# Tuning a minibinder against a replication-associated protein

How does a small helical protein grip a surface where opposite charges sit side by side? This site on a replication-associated ORF2/G2P domain-containing protein mixes arginines and acids with a helical stretch carrying amides, a proline and an alanine. Any side chain that approaches one charge must also tolerate its neighbours.

Target sequence: MGRTFMREKKVDCGQYREADIIPRTEKADKAAKGKRGKRKKVTVPKQKDLNEKNAKRYLVQLGNGNFGIGDLHVSCTYDKDHLPGSIEEAEKIVNNYLRRIAYRRGKLGLDPLKYIIVTEYKFDKEGQMIKRVHHHIIMNGGLSRDDVELMWTAERINWNKAQNDPQYRAGIKQMGWANADRIQTNENGIEALCKYIVKDPQGKKRWSSSRNLVRPVELPNADYKYTKKQIEKLAKSDDCGKEFFKKQFPGYDIVSVEPVYYEETGWHIYLKMWKKPDKKAGKKKGGKKK

Starting binder, 94 residues: MSEKEKVFGSKPKLSEPTFNYLARLTKRAADSEEDLEFLYNMLKKMGLIKISFEEFKKKYEKIKNIKVSPEELFKLLLKPLLSFGEYMKIVFGI

A model of the two together, with the target as the first chain:
Amino acid sequence: MGRTFMREKKVDCGQYREADIIPRTEKADKAAKGKRGKRKKVTVPKQKDLNEKNAKRYLVQLGNGNFGIGDLHVSCTYDKDHLPGSIEEAEKIVNNYLRRIAYRRGKLGLDPLKYIIVTEYKFDKEGQMIKRVHHHIIMNGGLSRDDVELMWTAERINWNKAQNDPQYRAGIKQMGWANADRIQTNENGIEALCKYIVKDPQGKKRWSSSRNLVRPVELPNADYKYTKKQIEKLAKSDDCGKEFFKKQFPGYDIVSVEPVYYEETGWHIYLKMWKKPDKKAGKKKGGKKK
Amino acid sequence: MSEKEKVFGSKPKLSEPTFNYLARLTKRAADSEEDLEFLYNMLKKMGLIKISFEEFKKKYEKIKNIKVSPEELFKLLLKPLLSFGEYMKIVFGI
Repeated sequence: MGRTFMREKKVDCGQYREADIIPRTEKADKAAKGKRGKRKKVTVPKQKDLNEKNAKRYLVQLGNGNFGIGDLHVSCTYDKDHLPGSIEEAEKIVNNYLRRIAYRRGKLGLDPLKYIIVTEYKFDKEGQMIKRVHHHIIMNGGLSRDDVELMWTAERINWNKAQNDPQYRAGIKQMGWANADRIQTNENGIEALCKYIVKDPQGKKRWSSSRNLVRPVELPNADYKYTKKQIEKLAKSDDCGKEFFKKQFPGYDIVSVEPVYYEETGWHIYLKMWKKPDKKAGKKKGGKKK
Repeated sequence: MSEKEKVFGSKPKLSEPTFNYLARLTKRAADSEEDLEFLYNMLKKMGLIKISFEEFKKKYEKIKNIKVSPEELFKLLLKPLLSFGEYMKIVFGI
């Protein structure tokens, strides 16, 4: 019937982890009752569902699991001479751009390209563009921001000239505006950026990512690890239980403890944490810290 | 730039696209030392500066926080790096 227990739900995103400590009733949670021990992939949001809360959370998990300091946020749009005739054409153009970047990275001996792309667009039923197509790309660093911007062109780049001749670079005809910013992070990683690139519900959005990303994985739930009373006490404490949860997650730095009270269910606690650096690096005296 | 221009030391006026590009790089150079070094290397390859990166960095630090357009910031950068005559030729074509 209506007995309440506390569930610890964890999503492992590689370097980043989320944990939700939420009240459940045994009636509402049929799937959890007998089964533990398997990791499973977090459900990937459908393209049309990108604006929903779970989809935004997935992008934060995917983004924080794969990107951070040293990586780039690239914004690209089209001028009037290069407007795509459809979202499918725009996707072909940006995919070709990403392929050219991946090729250039290979030529320079850089790591394989990693990316997440969100494309904003709006066409009417007649196929006319109502809102200019805009690509937001999160990609791993290595190529300079200046070269990444330069590559937003339909022209073939002579890289010997491009590296040595500012007049040559200035003369390359861009397909439109391109801006590559170095990603800024805080204790929540790139969450703010992920939320920014999906915030506008006015246009339609499509997204994709490279296949080589670390994907969010649900870890086995831990039911009854905490009591309802214990969680309430922690939620009301001065540090919201941060010192307590540090002990529950050894090997992680807890950066966010967010207690939330819901009238219907009671106290929830949401945790965000980062995997600590490799312990082996800390054993040597005189080793450099980075 | 032609080989004859290099031999005679003459520097033509910067084209508007090149001027605007370098102005954008000049504003961007405040973002990081990596961006500053990128600007330095481009200016050096154009023959617009002959000083070391460390001296260039000191000169840039004096102007980086001035709140003007990228174009005006680039002009402020070039003034101490060039003779008056060179500056007038490169910036104004005079």

All structures and binding effects here came from evaluating computer models, not from experiments. Each trial was compared with the parent sequence, meaning the best design up to that point.

## Trial 1: R28I

Binder R28, in helix 1, formed salt bridges with target D146 and E149 while lying against target R145 despite their like charges. Predicted binding was greatly reduced by isoleucine. The variant had no reliable docked arrangement, probably because a short hydrocarbon could not pair with the acids.

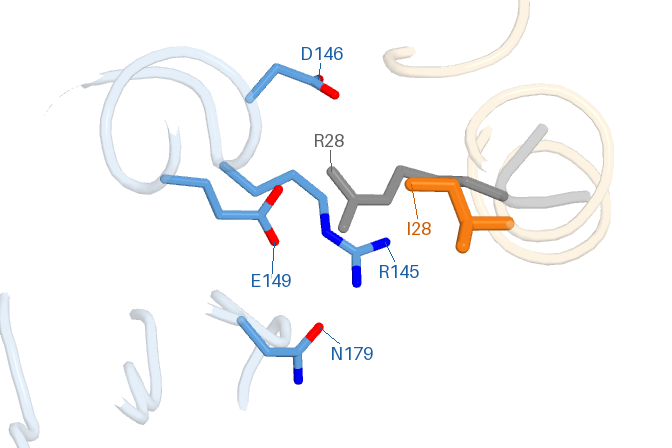
R28I, overlaid on the parent pose near target R145, D146 and E149, with the old side chain gray, the new one orange and target residues blue. Each close-up shows one of several predicted models, with close polar atoms joined by dashes; the discussion ignores those that don't recur across predictions.

## Trial 2: M42E

In helix 2, binder M42 rested against target P166 and R169. With glutamate there, the modelled interface deteriorated sharply. E42 still touched P166 but formed no salt bridge with R169, while binder K45 gained contact with P166 and lost its hydrogen bond to target N164. Placing an unpaired carboxylate against a proline ring likely cost hydration without repaying it.

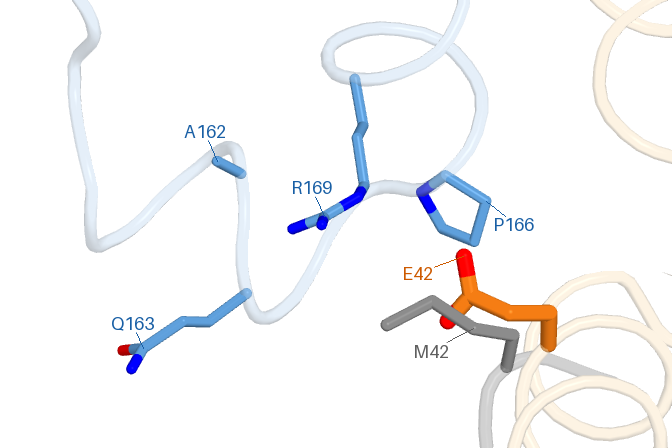
M42E beside target Q163, P166 and R169.

## Trial 3: Y21N, E34P and M42S

Binder Y21 hydrogen-bonded to target R169 and lay against R169 and A170. Binder E34 paired with target R182, and M42 covered P166 and R169. The predicted effect was strongly negative, with no dependable pose. Smaller side chains, a lost charge and a proline in helix 2 were all plausible causes, but could not be separated.

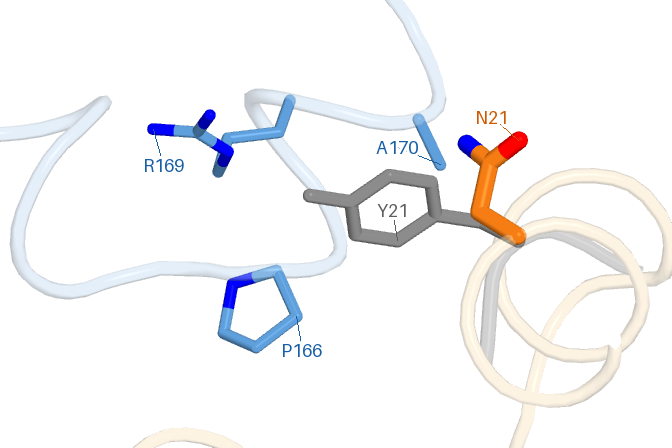
Y21N, overlaid on the parent pose near target P166, R169 and A170.

## Trial 4: R28G, D35I and K45R

Besides R28, this trial changed binder D35, which formed salt bridges with target R145 and R182, and binder K45, which hydrogen-bonded to target N164 and the Q163 backbone. The combination was predicted to be highly deleterious. No trustworthy complex emerged. Removing the charges at 28 and 35 could have sufficed, so little was learned about K45R.

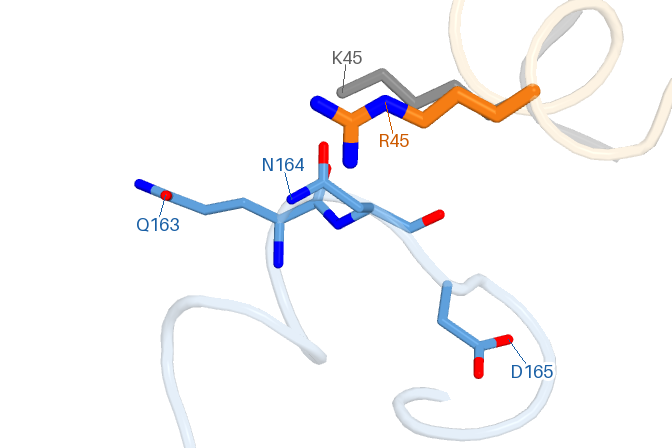
K45R, overlaid on the parent pose near target Q163, N164 and D165.

## Trial 5: R28L

Leucine, which suits helices better than isoleucine, replaced the binder arginine that reached target D146 and E149. Predicted binding was reduced. The binder adopted a different pose in which L28 had no consistent target contact, suggesting that helix preference could not compensate for the missing salt bridges.

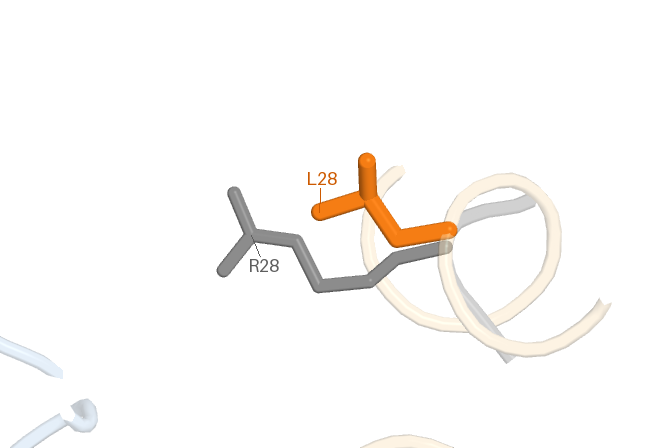
R28L, with the old binder overlaid on the new pose and no target residue close enough to draw.

## Trial 6: P17K

Binder P17, in helix 1, only grazed target A170. The mutation was predicted to be beneficial and was carried forward. K17 made equally marginal contact, so the contacts did not explain the gain. Replacing proline may have favored the local helix.

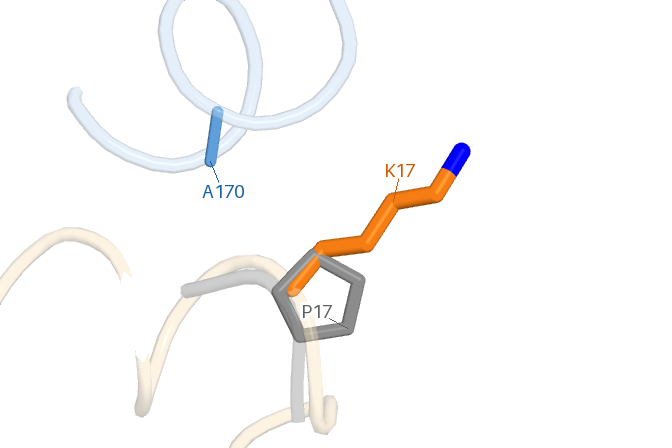
P17K beside target A170.

## Trial 7: K59L

Binder K59 sat in helix 3, without persistent target contact. The modelled interface improved, and L59 joined the parent sequence. Leucine made no lasting contact either, so any benefit was presumably indirect.

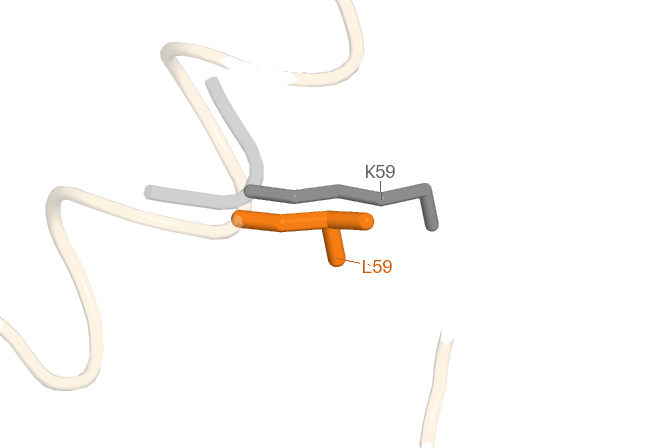
K59L, with no target residue close enough to draw.

## Trial 8: M42E

This mutation recurred in the updated parent sequence, where binder M42 contacted only target P166. The predicted effect was again strongly negative. E42 stayed on P166, and binder K45 again lost its hydrogen bond to N164. New contacts from K45 to target P166 and the Q163 backbone, and from binder M46 to target Q167, did not compensate. The repeat supported a preference for a nonpolar residue here.

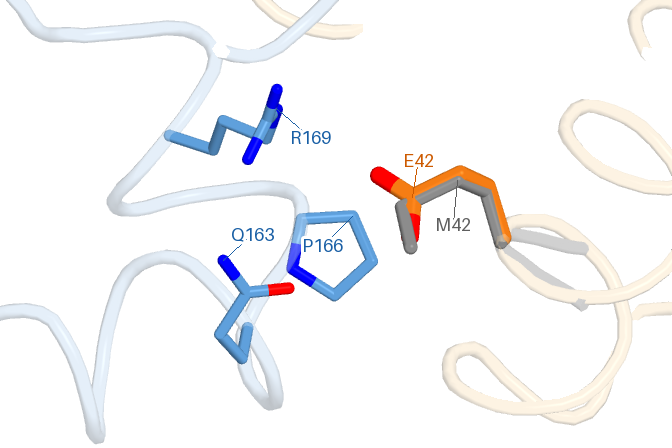
M42E beside target Q163, P166 and R169.

## Trial 9: Y21F, R24I and F38L

In the parent sequence, binder Y21 engaged target R169 and A170, binder R24 paired with target E149, and binder F38 leaned on target D146. Predicted binding was severely reduced. The pose shifted, and none of the replacements kept a regular target contact. A hydroxyl, a charge and an aromatic ring disappeared together, leaving their individual importance unresolved.

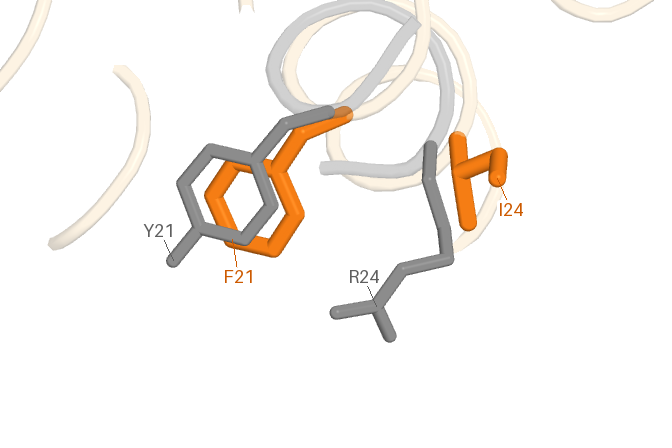
Y21F and R24I, with the old binder overlaid on the new pose and no target residue close enough to draw.

## Trial 10: R28L, E34D and D35Q

These binder positions paired with target D146 and E149 (R28), R182 (E34), and R145 and R182 (D35). The modelled interface deteriorated drastically, and no credible pose remained. Neutralizing two side chains and shortening another probably dismantled the charge network.

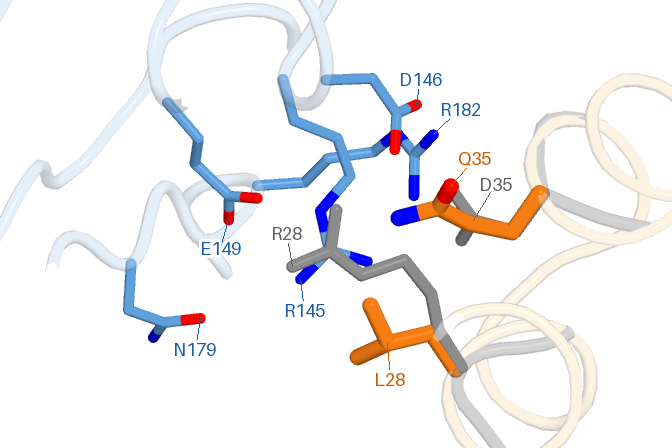
R28L and D35Q, overlaid on the parent pose near target R145, D146, E149 and R182.

## Trial 11: R28K

Lysine preserved the positive charge that binder R28 presented to target D146 and E149. The mutation was predicted to be strongly deleterious, and the docking became uncertain. Charge alone was apparently insufficient. Arginine's longer reach and flat guanidinium group may have let it span the acids while lying against target R145.

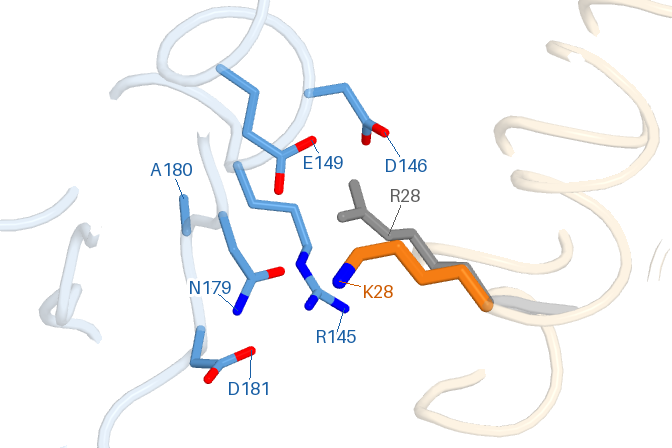
R28K, overlaid on the parent pose near target R145, D146 and E149.

## Trial 12: E34D

Binder E34 both lay against target R182 and formed a salt bridge with it. The predicted effect of aspartate was negative. D34 only brushed R182, suggesting that one methylene less left the carboxylate out of reach.

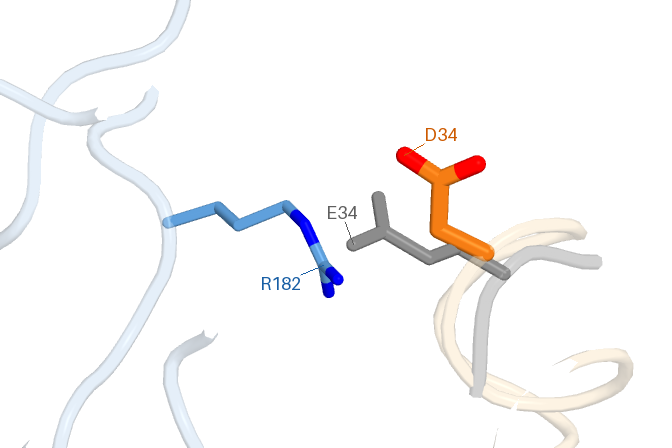
E34D beside target R182.

## Trial 13: T18L, L22F and M46Y

Binder T18 touched target Q167, binder L22 had no sustained target contact, and binder M46 touched target P166. Predicted binding was improved, and all three mutations were kept. L18, F22 and Y46 all contacted P166, with L18 also retaining Q167. Enclosing the proline with leucine and aromatic rings likely buried more nonpolar surface, although no single mutation could be credited.

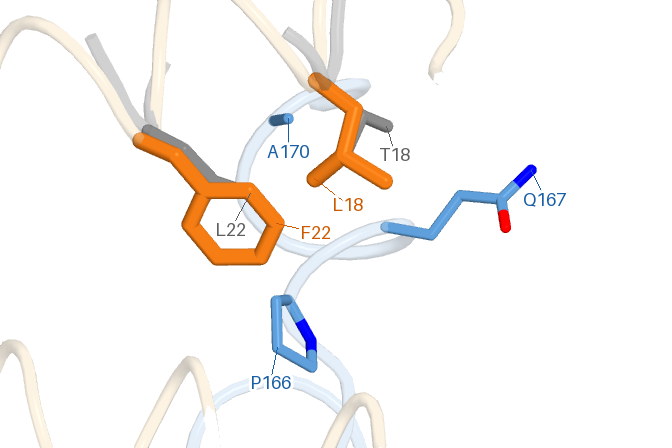
T18L and L22F beside target P166, Q167 and A170.

## Trial 14: D35S

Binder D35 bridged target R145 and R182, despite sitting near the like-charged target D146. Serine greatly reduced predicted binding. S35 kept only a hydrogen bond to R145, and binder S32 lost its hydrogen bond to R182. Attraction to the arginines apparently outweighed any repulsion from D146.

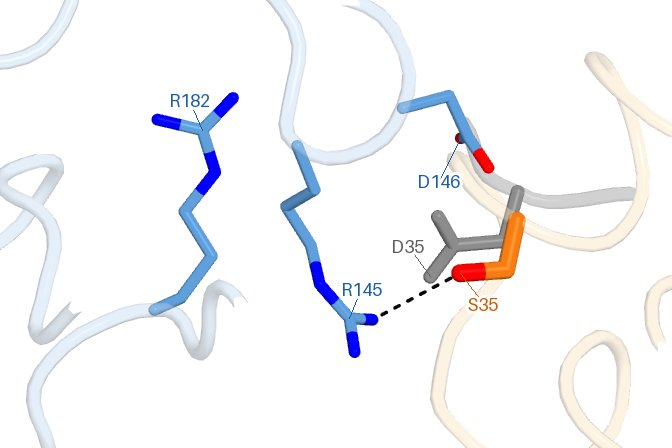
D35S beside target R145, D146 and R182.

## What the target wants from a binder

The best design came from trial 13 and carried P17K, T18L, L22F, M46Y and K59L. Its predicted binding was greatly improved over the start, and its interface was modelled with confidence.

Final binder: MSEKEKVFGSKPKLSEKLFNYFARLTKRAADSEEDLEFLYNMLKKYGLIKISFEEFKKLYEKIKNIKVSPEELFKLLLKPLLSFGEYMKIVFGI

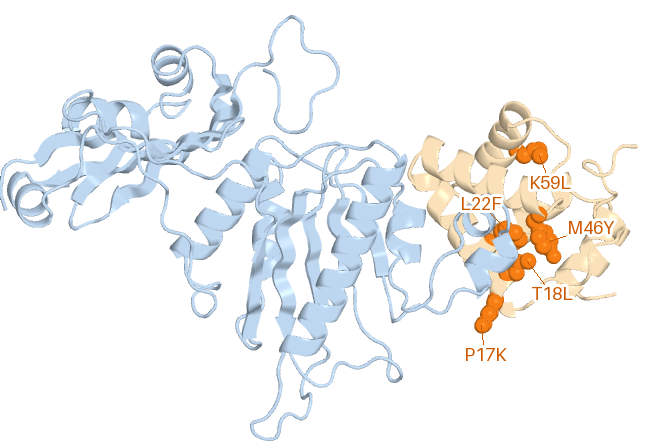
The final complex, with the target pale blue, the binder pale orange and side chains that differ from the start as orange spheres.

At the charged patch, the predictions favored exact side chains: binder R28 for target D146 and E149, D35 for target R145 and R182, and the full length of E34 for R182. Binder R24, D31 and S32 extended this network, but were never tested alone.

Around target P166, they favored nonpolar and aromatic packing from binder L18, F22, M42 and Y46. Nearby, binder Y21 and F38 contacted target R169, and K45 hydrogen-bonded to target N164, though their individual contributions remained unknown.

The models argued against glutamate at binder position 42, against neutralizing positions 28 or 35, and against assuming that R28K or E34D is safe simply because it preserves charge.